Fitting an antibody Fv to a HicA family toxin

The antibody Fv studied here covers a patch on a type II toxin-antitoxin system HicA family toxin from Cyanophyceae. The patch takes in the end of a helix, the strand after it, a proline-bearing loop and the acidic C-terminal tail. All structures are computed, and every effect comes from comparing predicted interfaces rather than from measurement.

Target: MPKKIRELKAILLKAGFICEPGKGSHTKWSHPLLLGKLTLSGQDGADAKPYQEKDVTMALKTLVKRKSEEGIE

Starting Fv: VH: EVQLLESGGGLVQPGGSLRLSCAASGITLRKYAMLYWVRQAPGKGLEWIGSILNGRRSTTYYADSAKGRFTISRDNSKNTLYLQMNSLRAEDTAVYYCARSLEDIPFIMGLWGQGTLVTVSS VL: DIQMTQSPSSLSASVGDRVTITCQASESGAYNTLAWYQQKPGKAPKLLIYRVSDLESGVPSRFSGSGSGTDFTLTISSLQPEDFATYYCQQLYTSSSWRYTFGGGTKVEIK

Modelled complex:
Amino acid sequence: MPKKIRELKAILLKAGFICEPGKGSHTKWSHPLLLGKLTLSGQDGADAKPYQEKDVTMALKTLVKRKSEEGIE
Amino acid sequence: EVQLLESGGGLVQPGGSLRLSCAASGITLRKYAMLYWVRQAPGKGLEWIGSILNGRRSTTYYADSAKGRFTISRDNSKNTLYLQMNSLRAEDTAVYYCARSLEDIPFIMGLWGQGTLVTVSS
Amino acid sequence: DIQMTQSPSSLSASVGDRVTITCQASESGAYNTLAWYQQKPGKAPKLLIYRVSDLESGVPSRFSGSGSGTDFTLTISSLQPEDFATYYCQQLYTSSSWRYTFGGGTKVEIK
Repeated sequence: MPKKIRELKAILLKAGFICEPGKGSHTKWSHPLLLGKLTLSGQDGADAKPYQEKDVTMALKTLVKRKSEEGIE
Repeated sequence: EVQLLESGGGLVQPGGSLRLSCAASGITLRKYAMLYWVRQAPGKGLEWIGSILNGRRSTTYYADSAKGRFTISRDNSKNTLYLQMNSLRAEDTAVYYCARSLEDIPFIMGLWGQGTLVTVSS
Repeated sequence: DIQMTQSPSSLSASVGDRVTITCQASESGAYNTLAWYQQKPGKAPKLLIYRVSDLESGVPSRFSGSGSGTDFTLTISSLQPEDFATYYCQQLYTSSSWRYTFGGGTKVEIK
């Protein structure tokens, strides 16, 4: 079962990401330890596309790696 | 007991310099992604001065009022955050607080120190 | 420059009163970065609420936060004597660089 867009947003919020408005239904997500921004499109009740789930998973993995590289426990 | 303790404040003449320290006890500062300096002039509100991202690169952010004059640094081996203040002006007179982020939320100032007073006067 | 305007700048109320403090930004900041701090005389600020409406651990449930965009509210549902303090809102702006802006504060006095 694909996650809903709202579920991906909740995951990012729990991980300490900041949400910014984008065009239309788009939101932009950033974290001070990460260089790029993650964009999510779609309404909160919509099913996430596979690439959106992968983007969130990869952002979380990158965050864990960055914390380790910066010496953050 | 967990605390942040600022020190190094005092009376200084305009154009002078001071270095403030913020020593942590009961916690390890490297655990927190962001550390902050915030000041409060007597009888006035709070003003963010700058922040430092934890890590080897130690990226810093400064308010316009501090750019070019103030430098934030940290020494994780001493569990201490620093504020170097140069070219001080009368309007820099304030109580200076340090703060650290929440553990999982780097953009929120979670725990604050008690402050140290800096007075810039002739 | 981004400004955060708090209203009122001061107020007096009786124990048990419902108190509402507002914070209005000159432009929208990042979503869900709005925080509220309590500062008692001679003391450092203390985090009350983060991400608009999330209570910090140990903060009484009589405190609540709401709002979105440029308009935010702190409510104390039943004012207590220990709530005498100055309250500050604060928001993060990330458009050109990371900047934190505080409101001017609201002083709450108990009658």

Binder residues are marked HC for the heavy chain or LC for the light chain, and unmarked residues belong to the target. Numbering is sequential along each chain.

At the start, HC F107 and LC T33, L92 and W98 gather around the target's I18, while LC Y31 lies along C19, E20 and P21. HC P106, M34 and L53 meet the loop at P32. At the tail, HC R30 forms a salt bridge with E73 and HC R56 makes a backbone hydrogen bond to E70. Each mutant is built from and compared with the working design, the best one so far.

The mutant HC N54Q/F107Y comes out ahead in the prediction and becomes the working design. Both positions keep their partners, the longer amide resting against I72 and the tyrosine against I18, although LC T33 loosens from I18. Tyrosine preserves the ring while adding a hydroxyl, but the contacts do not reveal which mutation helps.

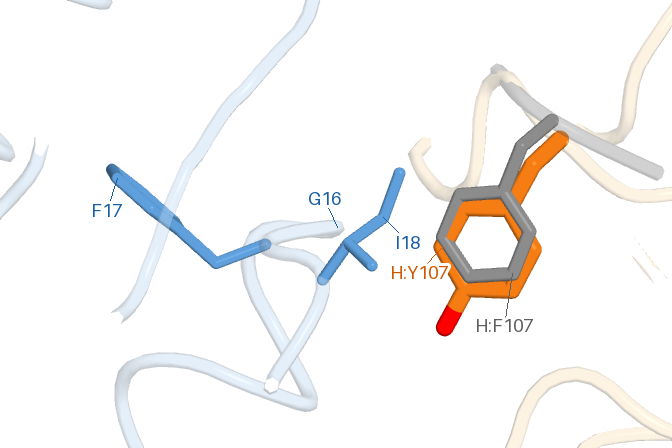
HC F107Y beside target G16, F17 and I18, with the old side chain gray, the new one orange and the target blue. Only one of the repeated predictions is pictured each time, with dashes for its possible hydrogen bonds; the discussion ignores those that don't recur across predictions.

HC L53V/P106W with LC A30Q/T94F falls far behind, and the Fv cannot be placed reliably. In the working design, HC P106 fits against G16, H31 and P32, HC L53 covers P32 and L33, and LC T94 hydrogen-bonds to E20. Tryptophan may crowd the loop, valine has less reach and phenylalanine lacks threonine's hydroxyl, so several causes are plausible.

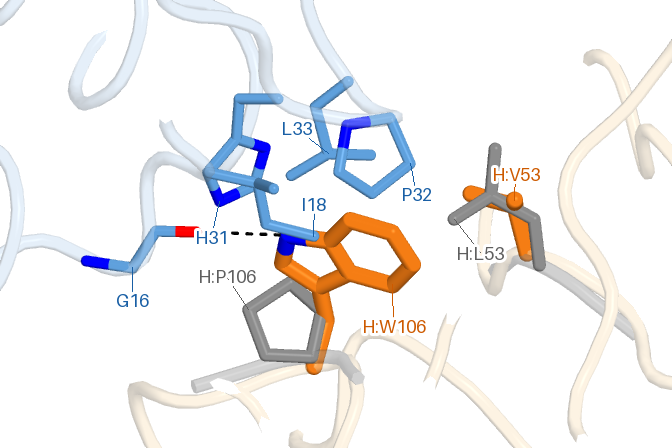
HC P106W and L53V with target G16, I18, H31, P32 and L33.

Combining HC K31D/D104V with LC A30F/Y31I also puts the design far behind, with no dependable predicted complex. The aromatic ring of LC Y31 is lost from beside the strand, and aspartate replaces a lysine near the acidic E73. Lost packing and charge repulsion could both contribute.

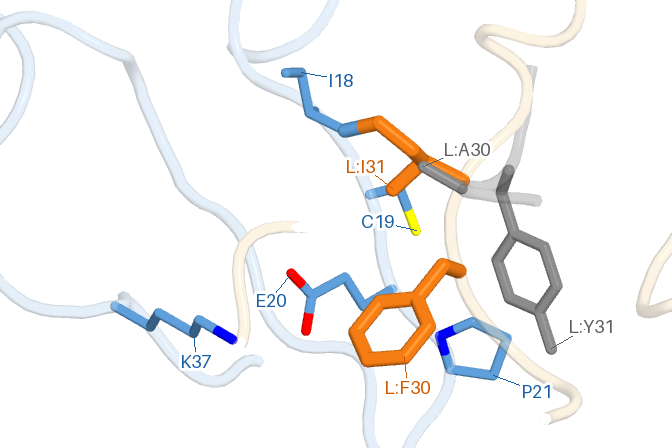
LC Y31I and A30F with target I18, C19, E20, P21 and K37.

HC G55R with LC Y31D comes out behind. The aspartate keeps the main-chain hydrogen bond with C19 but gives up the tyrosine's packing on E20 and P21, while the arginine only brushes the target. A short acid beside E20 is the likelier culprit, though it is not tested alone.

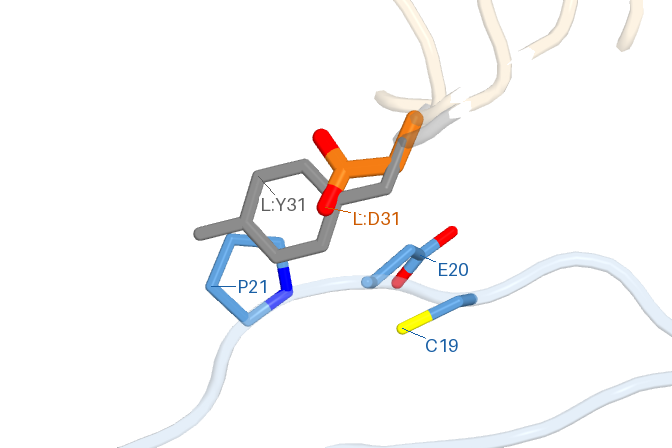
LC Y31D beside target C19, E20 and P21.

The single mutation LC A30H lands behind as well. Histidine reaches E20, which alanine only grazed, and HC M34 and LC T33 close in on P32 and I18, respectively. However, LC Y31 loses its contact with P21, suggesting that the added bulk disturbs a useful neighbour in CDR-L1.

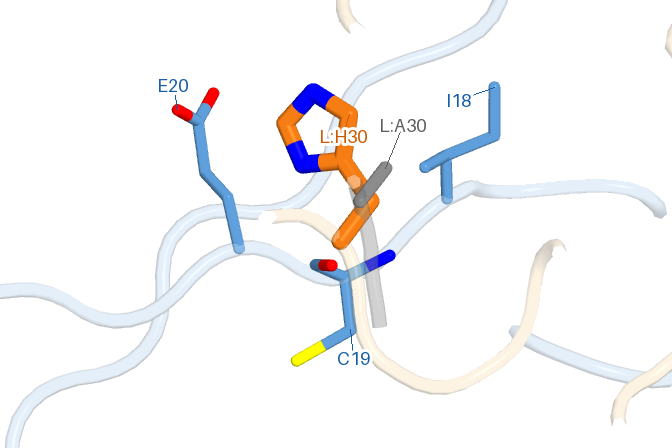
LC A30H beside target I18, C19 and E20.

With HC L53Y alone, the mutant drops far behind. The leucine in CDR-H2 rests on P32 and L33, whereas the tyrosine version has no trustworthy placement. The space against this loop probably cannot take a long, rigid ring.

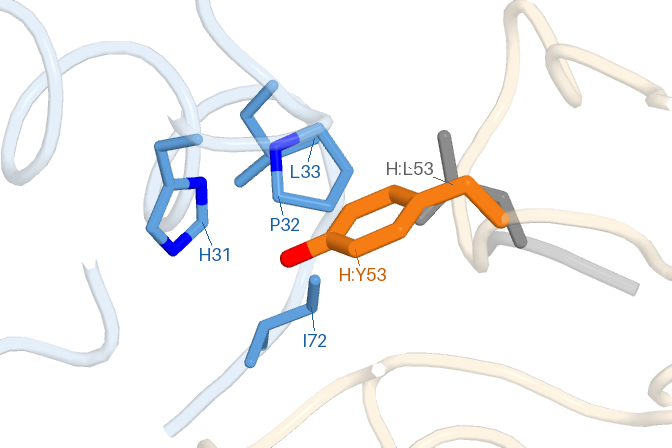
HC L53Y with target H31, P32, L33 and I72.

HC R56K comes out about level and is not kept. Lysine retains both the positive charge and the backbone hydrogen bond to E70, which may be why the exchange matters so little.

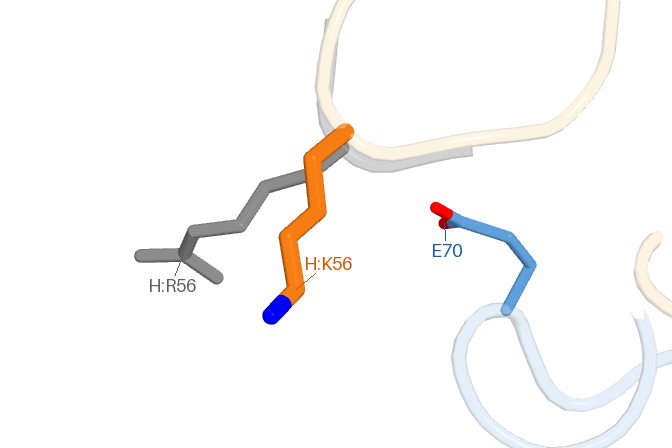
HC R56K beside target E70.

The prediction puts HC P106S far behind and yields no reliable arrangement of the complex. Proline offers G16, H31 and P32 a compact nonpolar ring and restricts the backbone of CDR-H3. The more flexible, polar serine presumably sacrifices both the fit and the loop's shape.

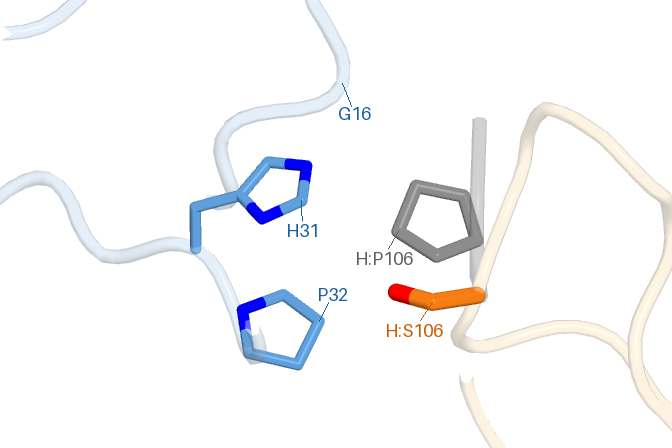
HC P106S with target G16, H31 and P32.

HC A33Y/G55Y/Y107K with LC T33M finishes far behind, its position on the target uncertain. Lysine puts a charge where a ring covered the hydrophobic I18, and the other mutations enlarge small residues that only skimmed the target. Poor chemistry and crowding cannot be separated here.

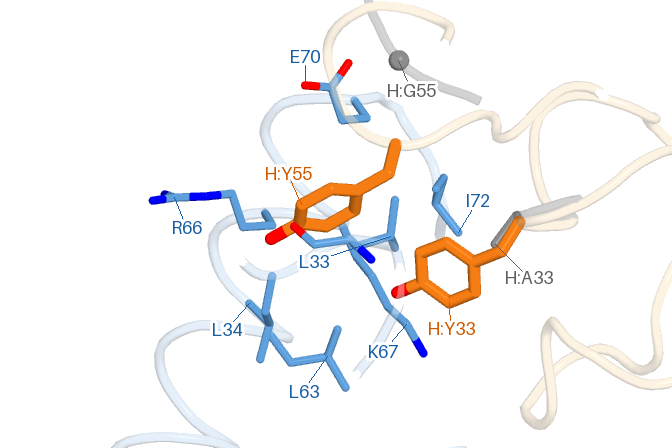
HC G55Y and A33Y laid onto the earlier design's pose, near target L33, L34, L63, R66, K67, E70 and I72.

HC E103K comes out ahead and is carried forward. The glutamate had no lasting contact, but lysine forms a salt bridge with E73. In addition, HC K31 gains a main-chain hydrogen bond with E73 and HC A33 settles against I72. Reversing this CDR-H3 charge appears to draw the acidic tail toward the heavy chain.

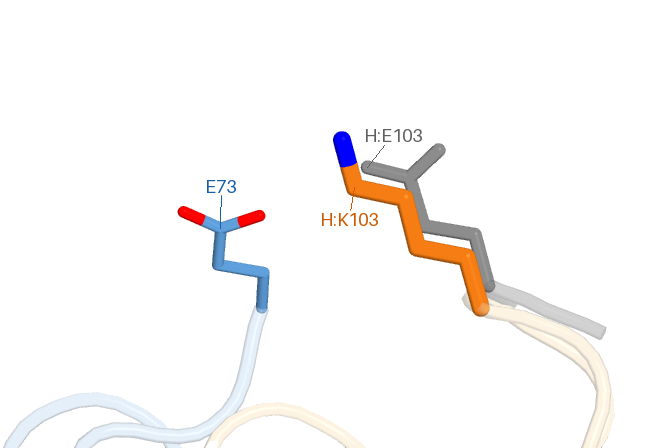
HC E103K beside target E73.

HC Y32D/D104G falls far behind the new working design and cannot be modelled in place with confidence. By now HC D104 forms a salt bridge with K67, which glycine cannot make. The new aspartate also adds negative charge near the acidic tail, so either mutation could be costly.

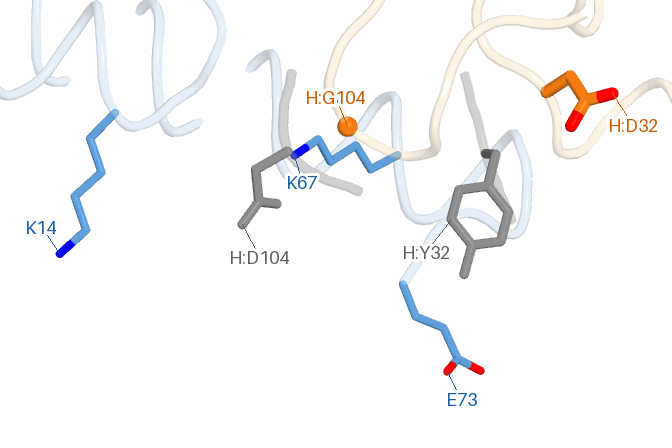
HC D104G and Y32D with target K14, K67 and E73.

HC P106Y with LC T33L ends up far behind. The tyrosine keeps H31 and P32 and reaches L33 and K67, but leaves G16, while the leucine meets I18. Elsewhere HC K31 loses its bond with E73 and LC Y31 its packing on E20. The larger side chains seem to win local contacts at the expense of the wider fit.

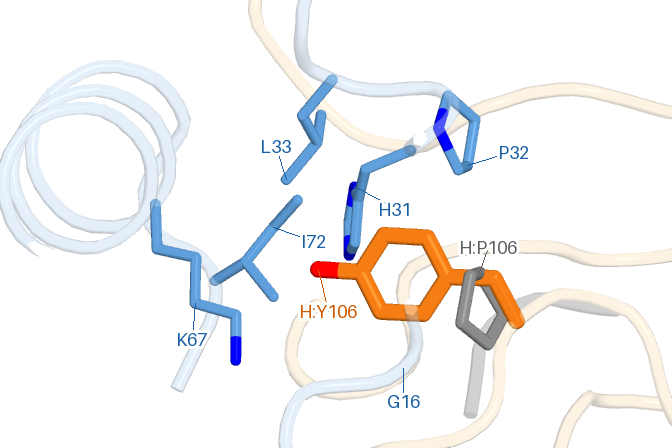
HC P106Y with target G16, H31, P32, L33, K67 and I72.

For HC Y107H with LC L92I, the prediction is roughly a tie, and the working design stands. Histidine still covers I18, and as the isoleucine withdraws from it, LC T33 and S95 move in. LC S95 also makes a backbone hydrogen bond to E20 as the bond from LC T94 disappears. The gains and losses apparently cancel.

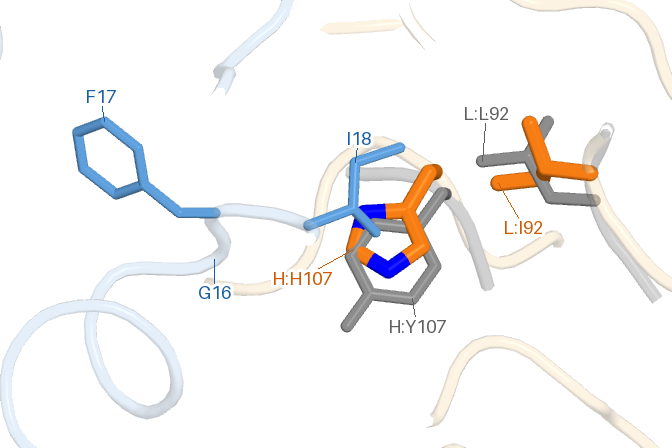
HC Y107H and LC L92I with target G16, F17 and I18.

HC M34F/G55R with LC G29A/A30H moves ahead, and all four mutations enter the working design. Phenylalanine rests on P32, which the methionine was by now only grazing, and LC T33 returns to I18. The arginine and histidine touch the target lightly, and LC A29 has no steady contact. In exchange, HC A33 leaves I72, HC L53 leaves L33 and LC Y31 loses its main-chain bond with C19. Since HC G55R and LC A30H each appeared in a mutant that fell behind, the aromatic ring against proline is an attractive explanation, but no mutant isolates it.

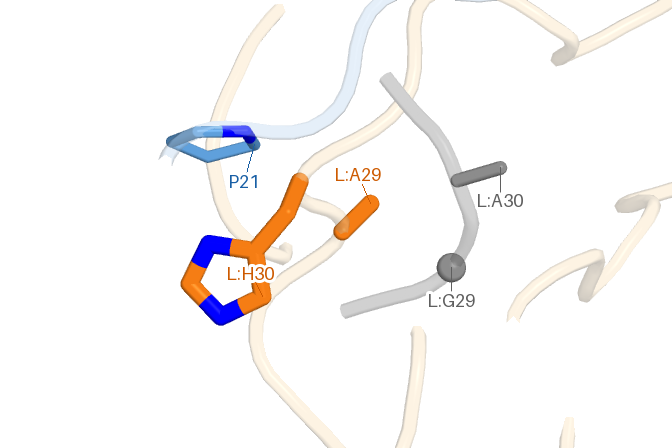
LC A30H and G29A near target P21, with the old binder laid onto the new pose.

HC K31P/R56D/K103E with LC S95E comes out far behind. Proline at HC 31 loses the main-chain bond with E73, and neither new glutamate holds a contact. The aspartate finds a salt bridge with R66 in place of the bond to E70. Adding so much negative charge opposite an acidic surface probably outweighs that new pair.

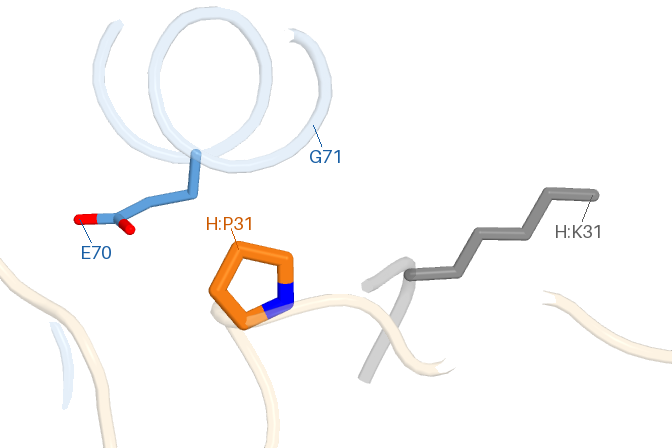
HC K31P near target E70 and G71, with the old binder laid onto the new pose.

HC R30E/R56S/K103Y with LC T33F likewise trails by a wide margin, with no credible placement. It removes the positive charges of HC R30 and R56, both hydrogen-bonded to E70, and of HC K103, which now lies against E73. Weaker predicted attraction to the tail is a likely reason, and phenylalanine may also crowd I18.

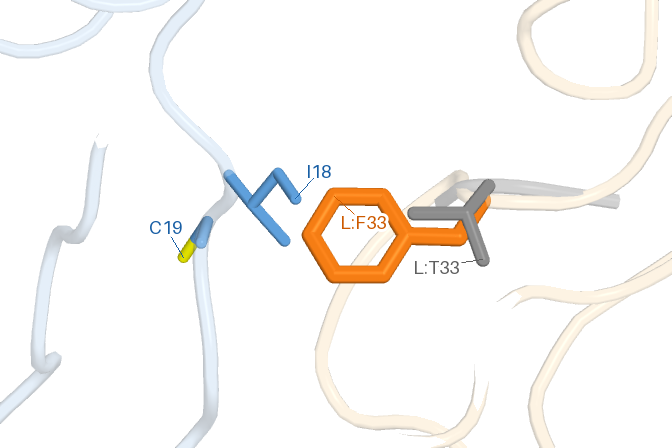
LC T33F laid onto the earlier design's pose, beside target I18 and C19.

HC T59I with LC W98Q leaves the design far behind. The tryptophan spans I18, H31 and P32, whereas glutamine holds none of them. The Fv shifts, parting HC P106 from G16 and LC T33 from I18. HC 59 has no steady contact before or after, so the missing indole ring is the probable cause.

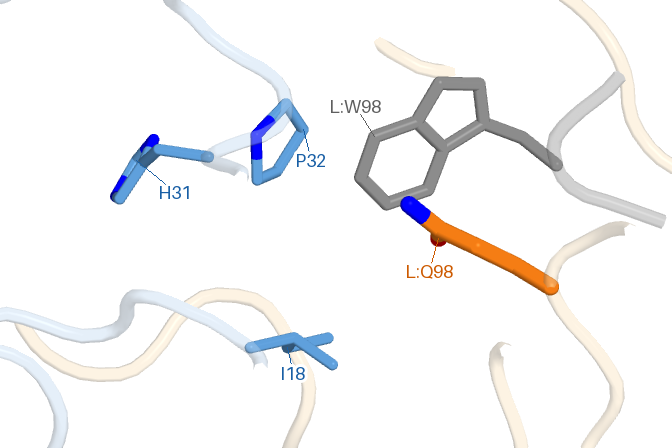
LC W98Q with target I18, H31 and P32.

The best design overall carries HC M34F/N54Q/G55R/E103K/F107Y and LC G29A/A30H. It comes out far ahead of the starting Fv, with moderate confidence in its predicted interface.

Final Fv: VH: EVQLLESGGGLVQPGGSLRLSCAASGITLRKYAFLYWVRQAPGKGLEWIGSILQRRRSTTYYADSAKGRFTISRDNSKNTLYLQMNSLRAEDTAVYYCARSLKDIPYIMGLWGQGTLVTVSS VL: DIQMTQSPSSLSASVGDRVTITCQASESAHYNTLAWYQQKPGKAPKLLIYRVSDLESGVPSRFSGSGSGTDFTLTISSLQPEDFATYYCQQLYTSSSWRYTFGGGTKVEIK

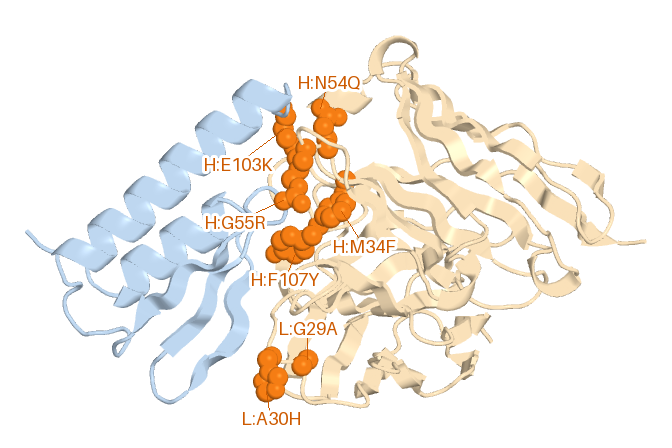
The final complex, with the target pale blue, the binder pale orange and the side chains that differ from the start as orange spheres.

Against this target, the predictions favor a centre built from rings around I18 and P32. That means proline at HC 106, tryptophan at LC 98 and an aromatic side chain at HC 107, with leucine at HC 53, tyrosine at LC 31 along the strand and possibly phenylalanine at HC 34. Facing the acidic tail they favor positive charge, most clearly lysine at HC 103, and probably arginine at HC 30 and either arginine or lysine at HC 56. Aspartate appears to suit HC 104, where it can pair with K67. They disfavor replacing HC P106, putting tyrosine at HC 53, exchanging the central rings for flexible polar side chains, and adding acids opposite E20, E70 or E73.